Notes on a designed three-letter problem: a small helical binder against RsfS

The target in these notes was the ribosomal silencing factor RsfS from a Candidate Phyla bacterium, a member of a protein family that binds the large ribosomal subunit and keeps it from joining the small one. The binder was a minibinder, a single chain of 70 residues folded into helices.

Sequence of the target: MPSTRTARQFIKEIVQWVDQKKGTEIVVFDVREISPITDYLIITTGLSEIHNRTIAEHIMQHGRPDHIEGFEIGQWILIDYFDVIVHIFSHEAREFYGLERLWGDAPQLLVNHDTSTP
Sequence of the starting design: SERHERREEALEKLVERLAALDPDILEEFEENIEKVRSGKITFEEAAPYFAEESPKALQLFVQLYILLSR

In silico complex, binder last:
Amino acid sequence: MPSTRTARQFIKEIVQWVDQKKGTEIVVFDVREISPITDYLIITTGLSEIHNRTIAEHIMQHGRPDHIEGFEIGQWILIDYFDVIVHIFSHEAREFYGLERLWGDAPQLLVNHDTSTP
Amino acid sequence: SERHERREEALEKLVERLAALDPDILEEFEENIEKVRSGKITFEEAAPYFAEESPKALQLFVQLYILLSR
Repeated sequence: MPSTRTARQFIKEIVQWVDQKKGTEIVVFDVREISPITDYLIITTGLSEIHNRTIAEHIMQHGRPDHIEGFEIGQWILIDYFDVIVHIFSHEAREFYGLERLWGDAPQLLVNHDTSTP
Repeated sequence: SERHERREEALEKLVERLAALDPDILEEFEENIEKVRSGKITFEEAAPYFAEESPKALQLFVQLYILLSR
């Protein structure tokens, strides 16, 4: 990512966009010390495959990712912004894969929304 | 470039971690990644194979897949 926006600011924006589309259970992990491929993970839950796609579309309206995976099926959508990776799961997929347990030793970031609750 | 250097370092680290996990698993990773990228199976069809093997195998598969998809 070039120079004028910090990864922290980008994460804050993504969390805001997820919240605007009612994604829930938003967690952010700092994985700089344990992942060789990225700096931060954002994980959230949507209500359905359709809802997951809506969240992903909203995020992507604001910036083109390097890669997106799983959009058509929608149970697990992966959006790769290089320094930040977003995982959008249905509840069932999130429970089955358990990615949070895999990253449990990583620091979690507290991210506050700048906007009022809807 | 910085991105190219990071990709090369990341690949080396992931290969080392895969070898430490199970030397035979790298071939399985490569086969499944090729199947997904060629459209023979979806990412969602490949991921459960690694999740059932172990949580660590899934984590490494996802990271390797992302890296190679860039």

All the structures described here, and every gain, loss or tie in binding, were computed; nothing was measured in the laboratory.

The starting design sat on the target mainly through its first, third and fourth helices. On helix 1, the binder's Arg3 and Arg6 formed salt bridges with acidic residues of the target, Arg3 with Asp66 and Arg6 with Asp39 and Asp83. Further along, Ala10, Lys13 and Leu14 lay against the target's Pro36, and Arg17 hydrogen-bonded to the backbone of Ile34. On helix 3, Phe43 rested on Glu69 and Trp76, Ala47 and Ala51 touched Tyr97, and Pro48 met Phe96. Helix 4 supplied a long apolar stretch: Leu58 against Tyr97 and Leu99, Val62 against Trp76, and Ile66 among Ile37, Leu78, Asp80 and Ile85. Tyr65 added a hydrogen bond to Glu69, and the terminal Arg70 a salt bridge with Asp80.

The first mutant combined two replacements, Arg17 to Ser on helix 1 and Ala47 to Leu on helix 3. The pair was worth a look, because it was predicted to impair binding to the target. Arg17 had reached the backbone of Ile34, while Ser17 made no steady contact. Leu47 kept Tyr97 and added Trp76. The short serine probably could not replace the arginine's hydrogen bond, but the two changes were never separated. The starting design remained the current lead.

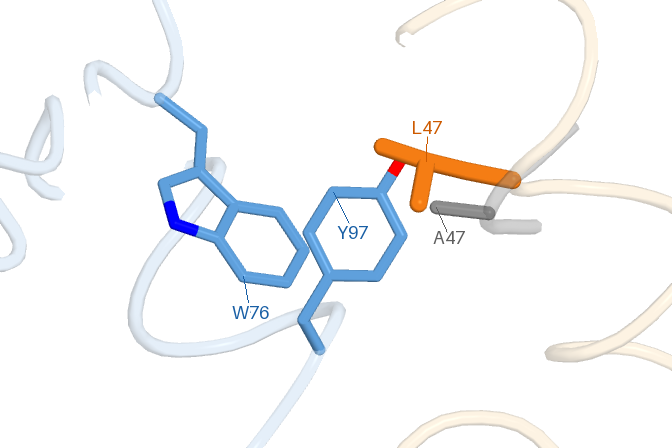
Close-up of the binder's Ala47 to Leu, with the old side chain in gray, the new one in orange and the target's Trp76 and Tyr97 in blue. These views use one predicted model apiece and draw its polar contacts as dashes; the description keeps to bonds found in a majority of the models.

The next mutant carried Leu18 to Thr, near the end of helix 1. Introducing this replacement into the binder was predicted to raise its affinity for the target. Neither Leu18 nor Thr18 made a steady contact with the target, so the contacts do not explain the gain. Thr18 was carried forward in the new current lead.

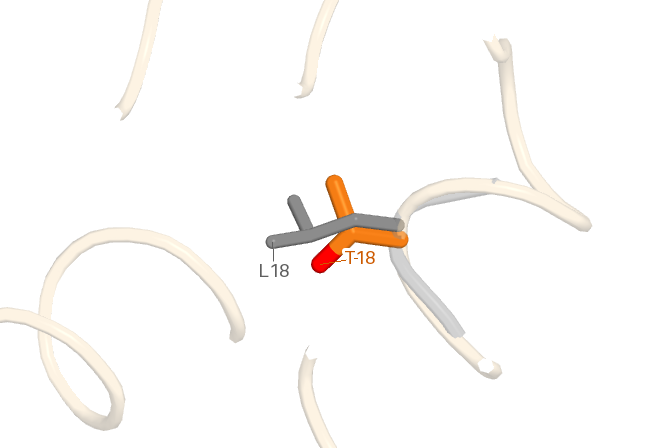
Close-up of the binder's Leu18 to Thr, with no target residue close enough to be drawn.

Phe43 to Trp came next, on helix 3. When it was introduced into the current lead, predicted binding to the target was weakened. Trp43 still lay on Glu69 and Trp76 and also reached Leu78. Elsewhere, though, Arg3 lost its salt bridge with Asp66, and Arg6 lost Asp39 and its packing on Phe82. The larger ring may have gained its extra contact at the expense of these charged pairs. Phe43 stayed.

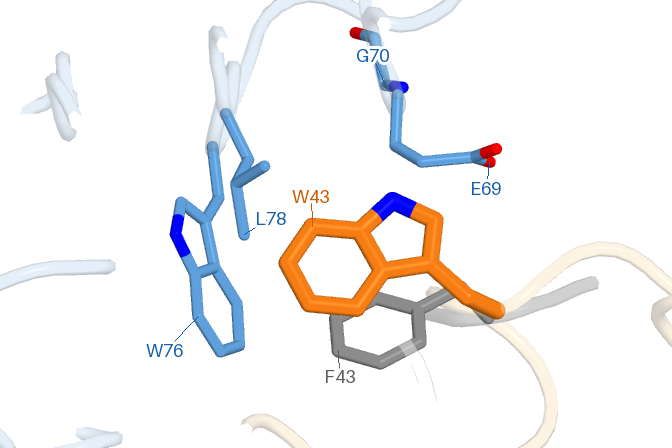
Close-up of the binder's Phe43 to Trp beside the target's Glu69, Gly70, Trp76 and Leu78.

Another double mutant joined Lys13 to Ile on helix 1 with Pro48 to Ala on helix 3. Predicted affinity after the two replacements stood above that of the current lead. Residue 13 lay on the target's Pro36 before and after. Pro48 had touched Phe96 and Tyr97; Ala48 kept only Phe96, while the backbone of the neighboring Glu44 gained a hydrogen bond to Tyr97 and Ala47 came to rest on Trp76. An apolar isoleucine plausibly suits a proline surface better than a charged lysine does, but the pair was not split, so neither change can claim the gain. Both were carried forward with Thr18 as the current lead.

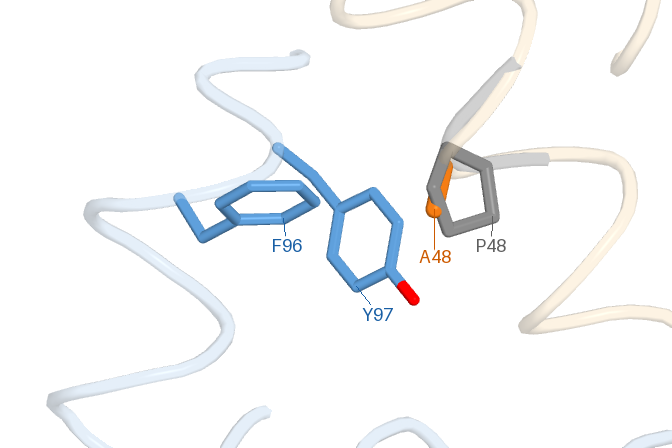
Close-up of the binder's Pro48 to Ala beside the target's Phe96 and Tyr97.

On helix 4, Val62 to Leu was combined with Tyr65 to Phe. In this variant, the bond with the target was predicted to be about as strong as in the current lead. Leu62 kept Trp76 and added Leu99. Phe65 still lay on Glu69 but, lacking the hydroxyl, lost the hydrogen bond to it. Gains and losses may have cancelled. The current lead was kept.

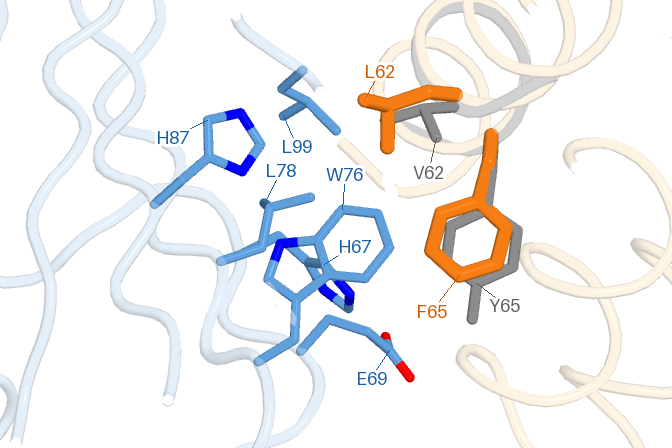
Close-up of the binder's Val62 to Leu and Tyr65 to Phe beside the target's His67, Glu69, Trp76, Leu78, His87 and Leu99.

The same position was then changed alone, Tyr65 to Arg. Predicted binding affinity following this replacement turned out much lower. Tyr65 had bonded to and packed on Glu69; Arg65 instead hydrogen-bonded to the backbone of Trp76 and lay on Trp76 and Leu78. The whole binder also settled differently on the target, and Arg3 exchanged Asp66 for Asp83. The loss may therefore reflect the altered placement as much as the missing tyrosine contacts. Tyr65 stayed.

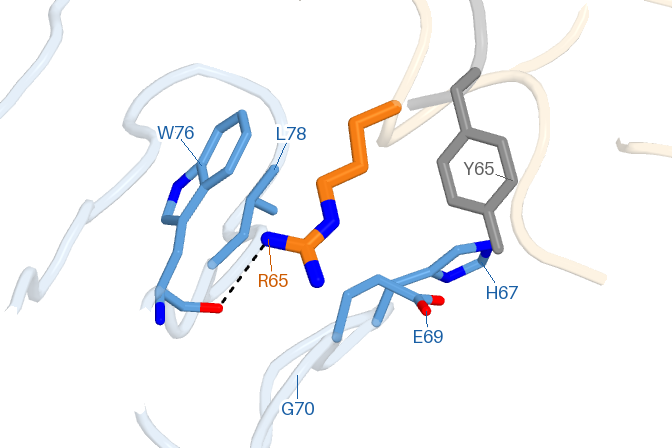
Close-up of the binder's Tyr65 to Arg beside the target's His67, Glu69, Gly70, Trp76 and Leu78.

Glu52 to His on helix 3 and Leu58 to Phe on helix 4 were tried together. This mutant was worth a look, because it was predicted to impair binding to the target. His52 gained Phe96, where Glu52 had touched nothing, and Phe58 added Trp76 and Leu102 to the Tyr97 and Leu99 already held by leucine. At the far end, Arg3 left Asp66 for Asp39, and Arg6 lost its bonds to Asp39 and to the backbone of Thr38. The added bulk may have disturbed those charged pairs, though the two replacements cannot be judged apart. The current lead was unchanged.

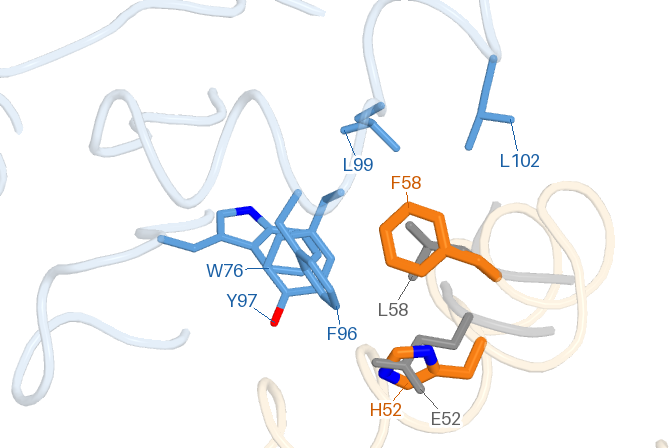
Close-up of the binder's Leu58 to Phe and Glu52 to His beside the target's Trp76, Phe96, Tyr97, Leu99 and Leu102.

Ala51 to Leu, on helix 3, was a single replacement. Introducing it into the binder was predicted to keep its affinity for the target about the same. Ala51 had only grazed Tyr97, whereas Leu51 lay on both Phe96 and Tyr97. The apolar side chain evidently had room here, but the added contact brought no clear predicted benefit. Ala51 was retained.

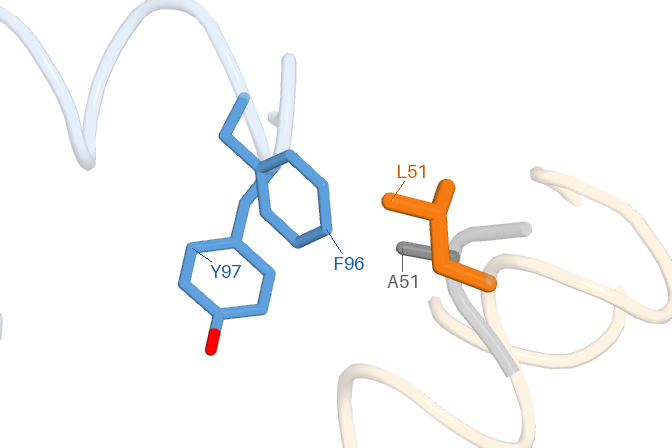
Close-up of the binder's Ala51 to Leu beside the target's Phe96 and Tyr97.

The next mutant paired Ala47 to Leu with Val62 to Ile. When both were introduced into the current lead, predicted binding to the target was severely weakened. Leu47 touched Trp76 and Tyr97 just as alanine had, and Ile62 touched Trp76 just as valine had. Nearby, however, Phe43 lost Trp76 and Leu58 lost Leu99. Extra bulk around Trp76 may have pushed its neighbors aside, but which replacement did so is unknown. Neither was kept.

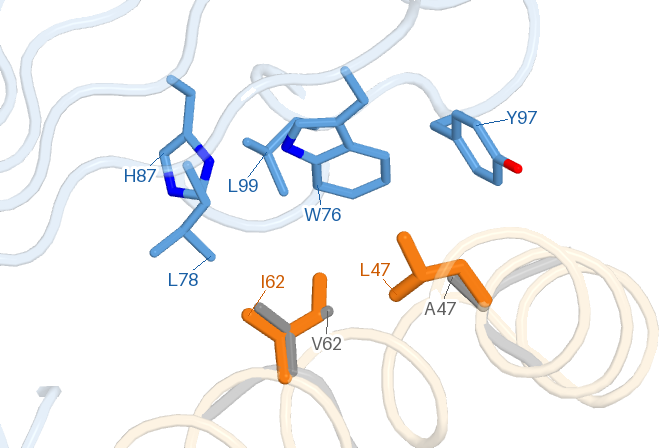
Close-up of the binder's Val62 to Ile and Ala47 to Leu beside the target's Trp76, Leu78, His87, Tyr97 and Leu99.

Phe43 to Leu and Glu44 to Leu, neighbors on helix 3, followed. Predicted affinity after the two replacements stood far below that of the current lead. Leu43 held Glu69 but lost Trp76. Leu44 kept the backbone hydrogen bond to Tyr97 and packed on Gln75, Trp76 and Tyr97. Arg3 lost Asp66 and Arg6 lost Asp39. Losing the aromatic ring opposite Trp76 may have contributed, but the pair leaves this uncertain. Phe43 and Glu44 stayed.

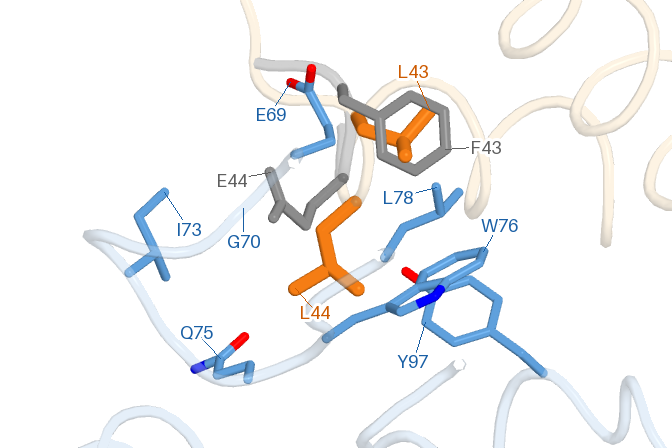
Close-up of the binder's Glu44 to Leu and Phe43 to Leu beside the target's Glu69, Gly70, Ile73, Gln75, Trp76, Leu78 and Tyr97.

Leu58 to Glu put a charge in the middle of helix 4. In this variant, the bond with the target was predicted to be weaker than in the current lead. Leu58 had packed on Tyr97 and Leu99; Glu58 made only faint contact with them and with Leu102. A charged group is likely a poor match for this apolar patch. Leu58 stayed.

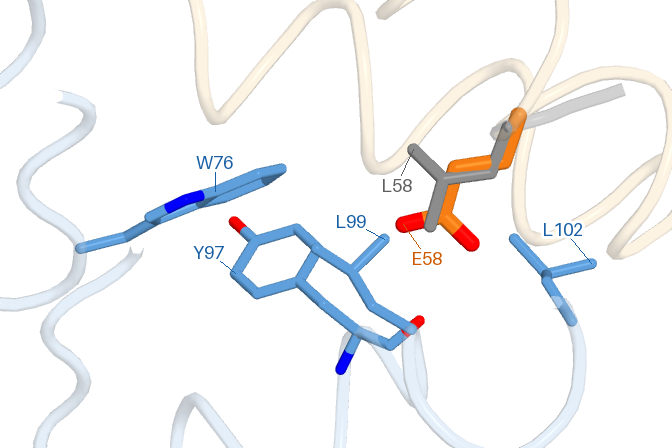
Close-up of the binder's Leu58 to Glu beside the target's Trp76, Tyr97, Leu99 and Leu102.

Ala51 to Val on helix 3 and Pro55 to Val at helix 4 were made together. Predicted binding affinity following the pair turned out lower. Val51 gained Phe96 and a firmer hold on Tyr97, and Val55 kept Leu102, so the local contacts do not explain the result. The loss of the Arg3 bond to Asp66 and the Arg6 bond to Asp39 may be part of it. The current lead stood.

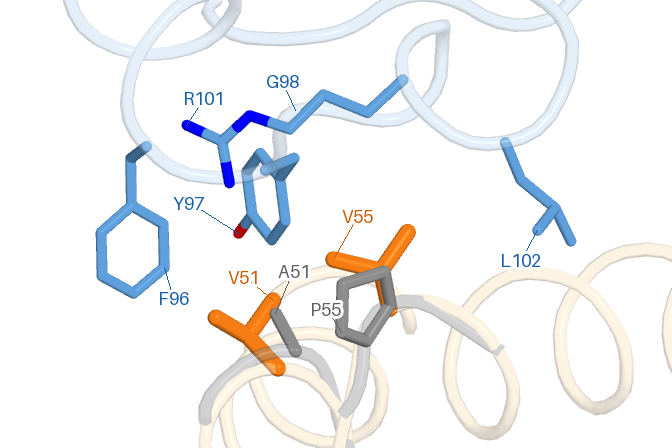
Close-up of the binder's Pro55 to Val and Ala51 to Val beside the target's Phe96, Tyr97, Gly98, Arg101 and Leu102.

Two replacements on helix 4 came next, Pro55 to Phe and Ile66 to Lys. The pair was worth a look, because it was predicted to impair binding to the target badly. Phe55 kept Leu102 and added Arg101. Ile66 had packed on Ile37, Leu78, Asp80 and Ile85, but Lys66 kept only Leu78 and Asp80. Putting a charged side chain in place of an apolar one among these residues was probably costly, although the effect of Phe55 was not isolated. Neither was kept.

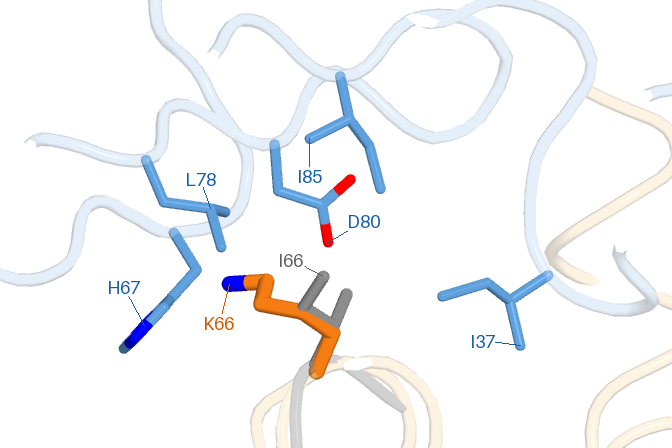
Close-up of the binder's Ile66 to Lys beside the target's Ile37, His67, Leu78, Asp80 and Ile85.

Leu67 to Ile was a modest change near the end of helix 4. Introducing it into the binder was predicted to leave its affinity for the target about the same. Both side chains packed on Ile37, as might be expected of two apolar residues of equal size. Leu67 was retained.

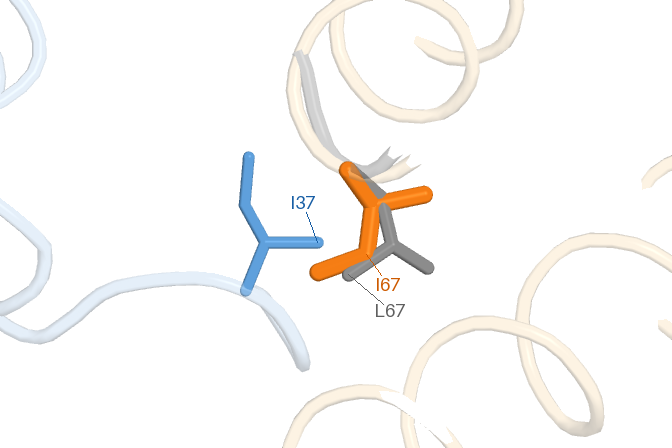
Close-up of the binder's Leu67 to Ile beside the target's Ile37.

Position 58 was then changed again, Leu58 to Asn. When this replacement was introduced into the current lead, predicted binding to the target was weakened. Asn58 hydrogen-bonded to the backbone of Tyr97 but gave up leucine's packing on Tyr97 and Leu99. One polar contact probably did not repay the lost apolar surface. Leu58 stayed.

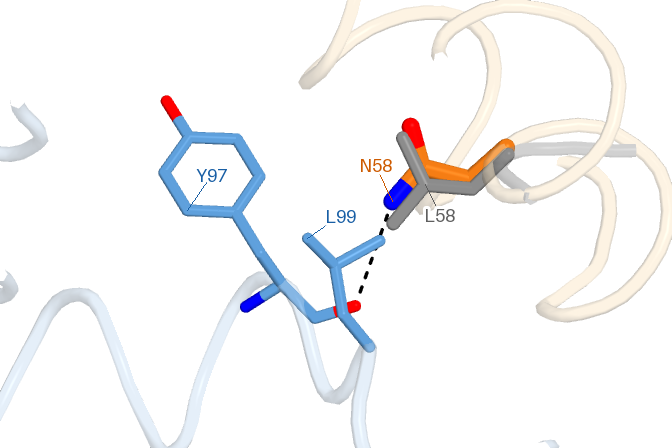
Close-up of the binder's Leu58 to Asn beside the target's Tyr97 and Leu99.

Leu14 to Met, on helix 1, was also made alone. Predicted affinity after it stood about level with that of the current lead. Leu14 had packed on Pro36; Met14 did so too and added Ile37. Both side chains are apolar, which may be all this spot requires. Leu14 was retained.

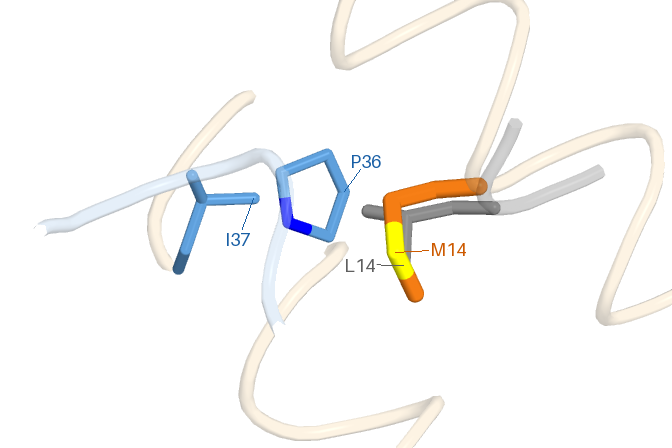
Close-up of the binder's Leu14 to Met beside the target's Pro36 and Ile37.

The best design overall was therefore the one carrying Lys13 to Ile, Leu18 to Thr and Pro48 to Ala, and it was predicted to bind far better than the starting design.

Sequence of the final design: SERHERREEALEILVERTAALDPDILEEFEENIEKVRSGKITFEEAAAYFAEESPKALQLFVQLYILLSR

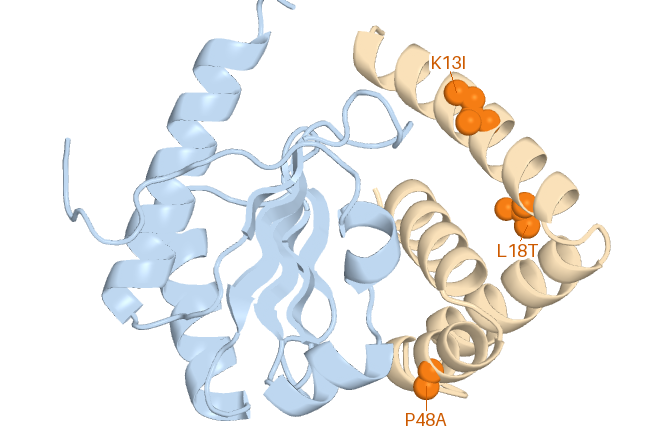
The whole final complex, with the target in pale blue, the binder in pale orange and the side chains that differ from the start as orange spheres.

What, then, does this target want from a binder? The predictions favor an apolar core on helix 4. Position 58 should be leucine: glutamate and asparagine were each predicted worse alone, and phenylalanine was worse alongside a second change. Ile66 fits the pocket of Ile37, Leu78 and Ile85, and lysine there is best avoided, with some doubt because it was tested only in a pair. At position 65 the predictions favor an aromatic ring over arginine; phenylalanine held level, though in company with Leu62.

On helix 3, phenylalanine is favored at position 43 over tryptophan, and probably over leucine. Alanine at 47 looks the safer choice, since both mutants with leucine there were predicted worse, each with a second change. On helix 1, apolar side chains suit positions 13 and 14 beside Pro36, though the benefit of Ile13 was never separated from that of Ala48. Positions 14, 51 and 67 accepted a single apolar swap without clear gain.

Finally, the target's acidic residues call for positive charge. Arg3 and Arg6 were never replaced, but every mutant in which Arg3 lost Asp66 was predicted to bind worse. That is an association, not proof of cause, yet it favors keeping both arginines and checking them whenever a distant residue is changed. New contacts alone are a poor guide: several mutants gained them and were still predicted to bind less well.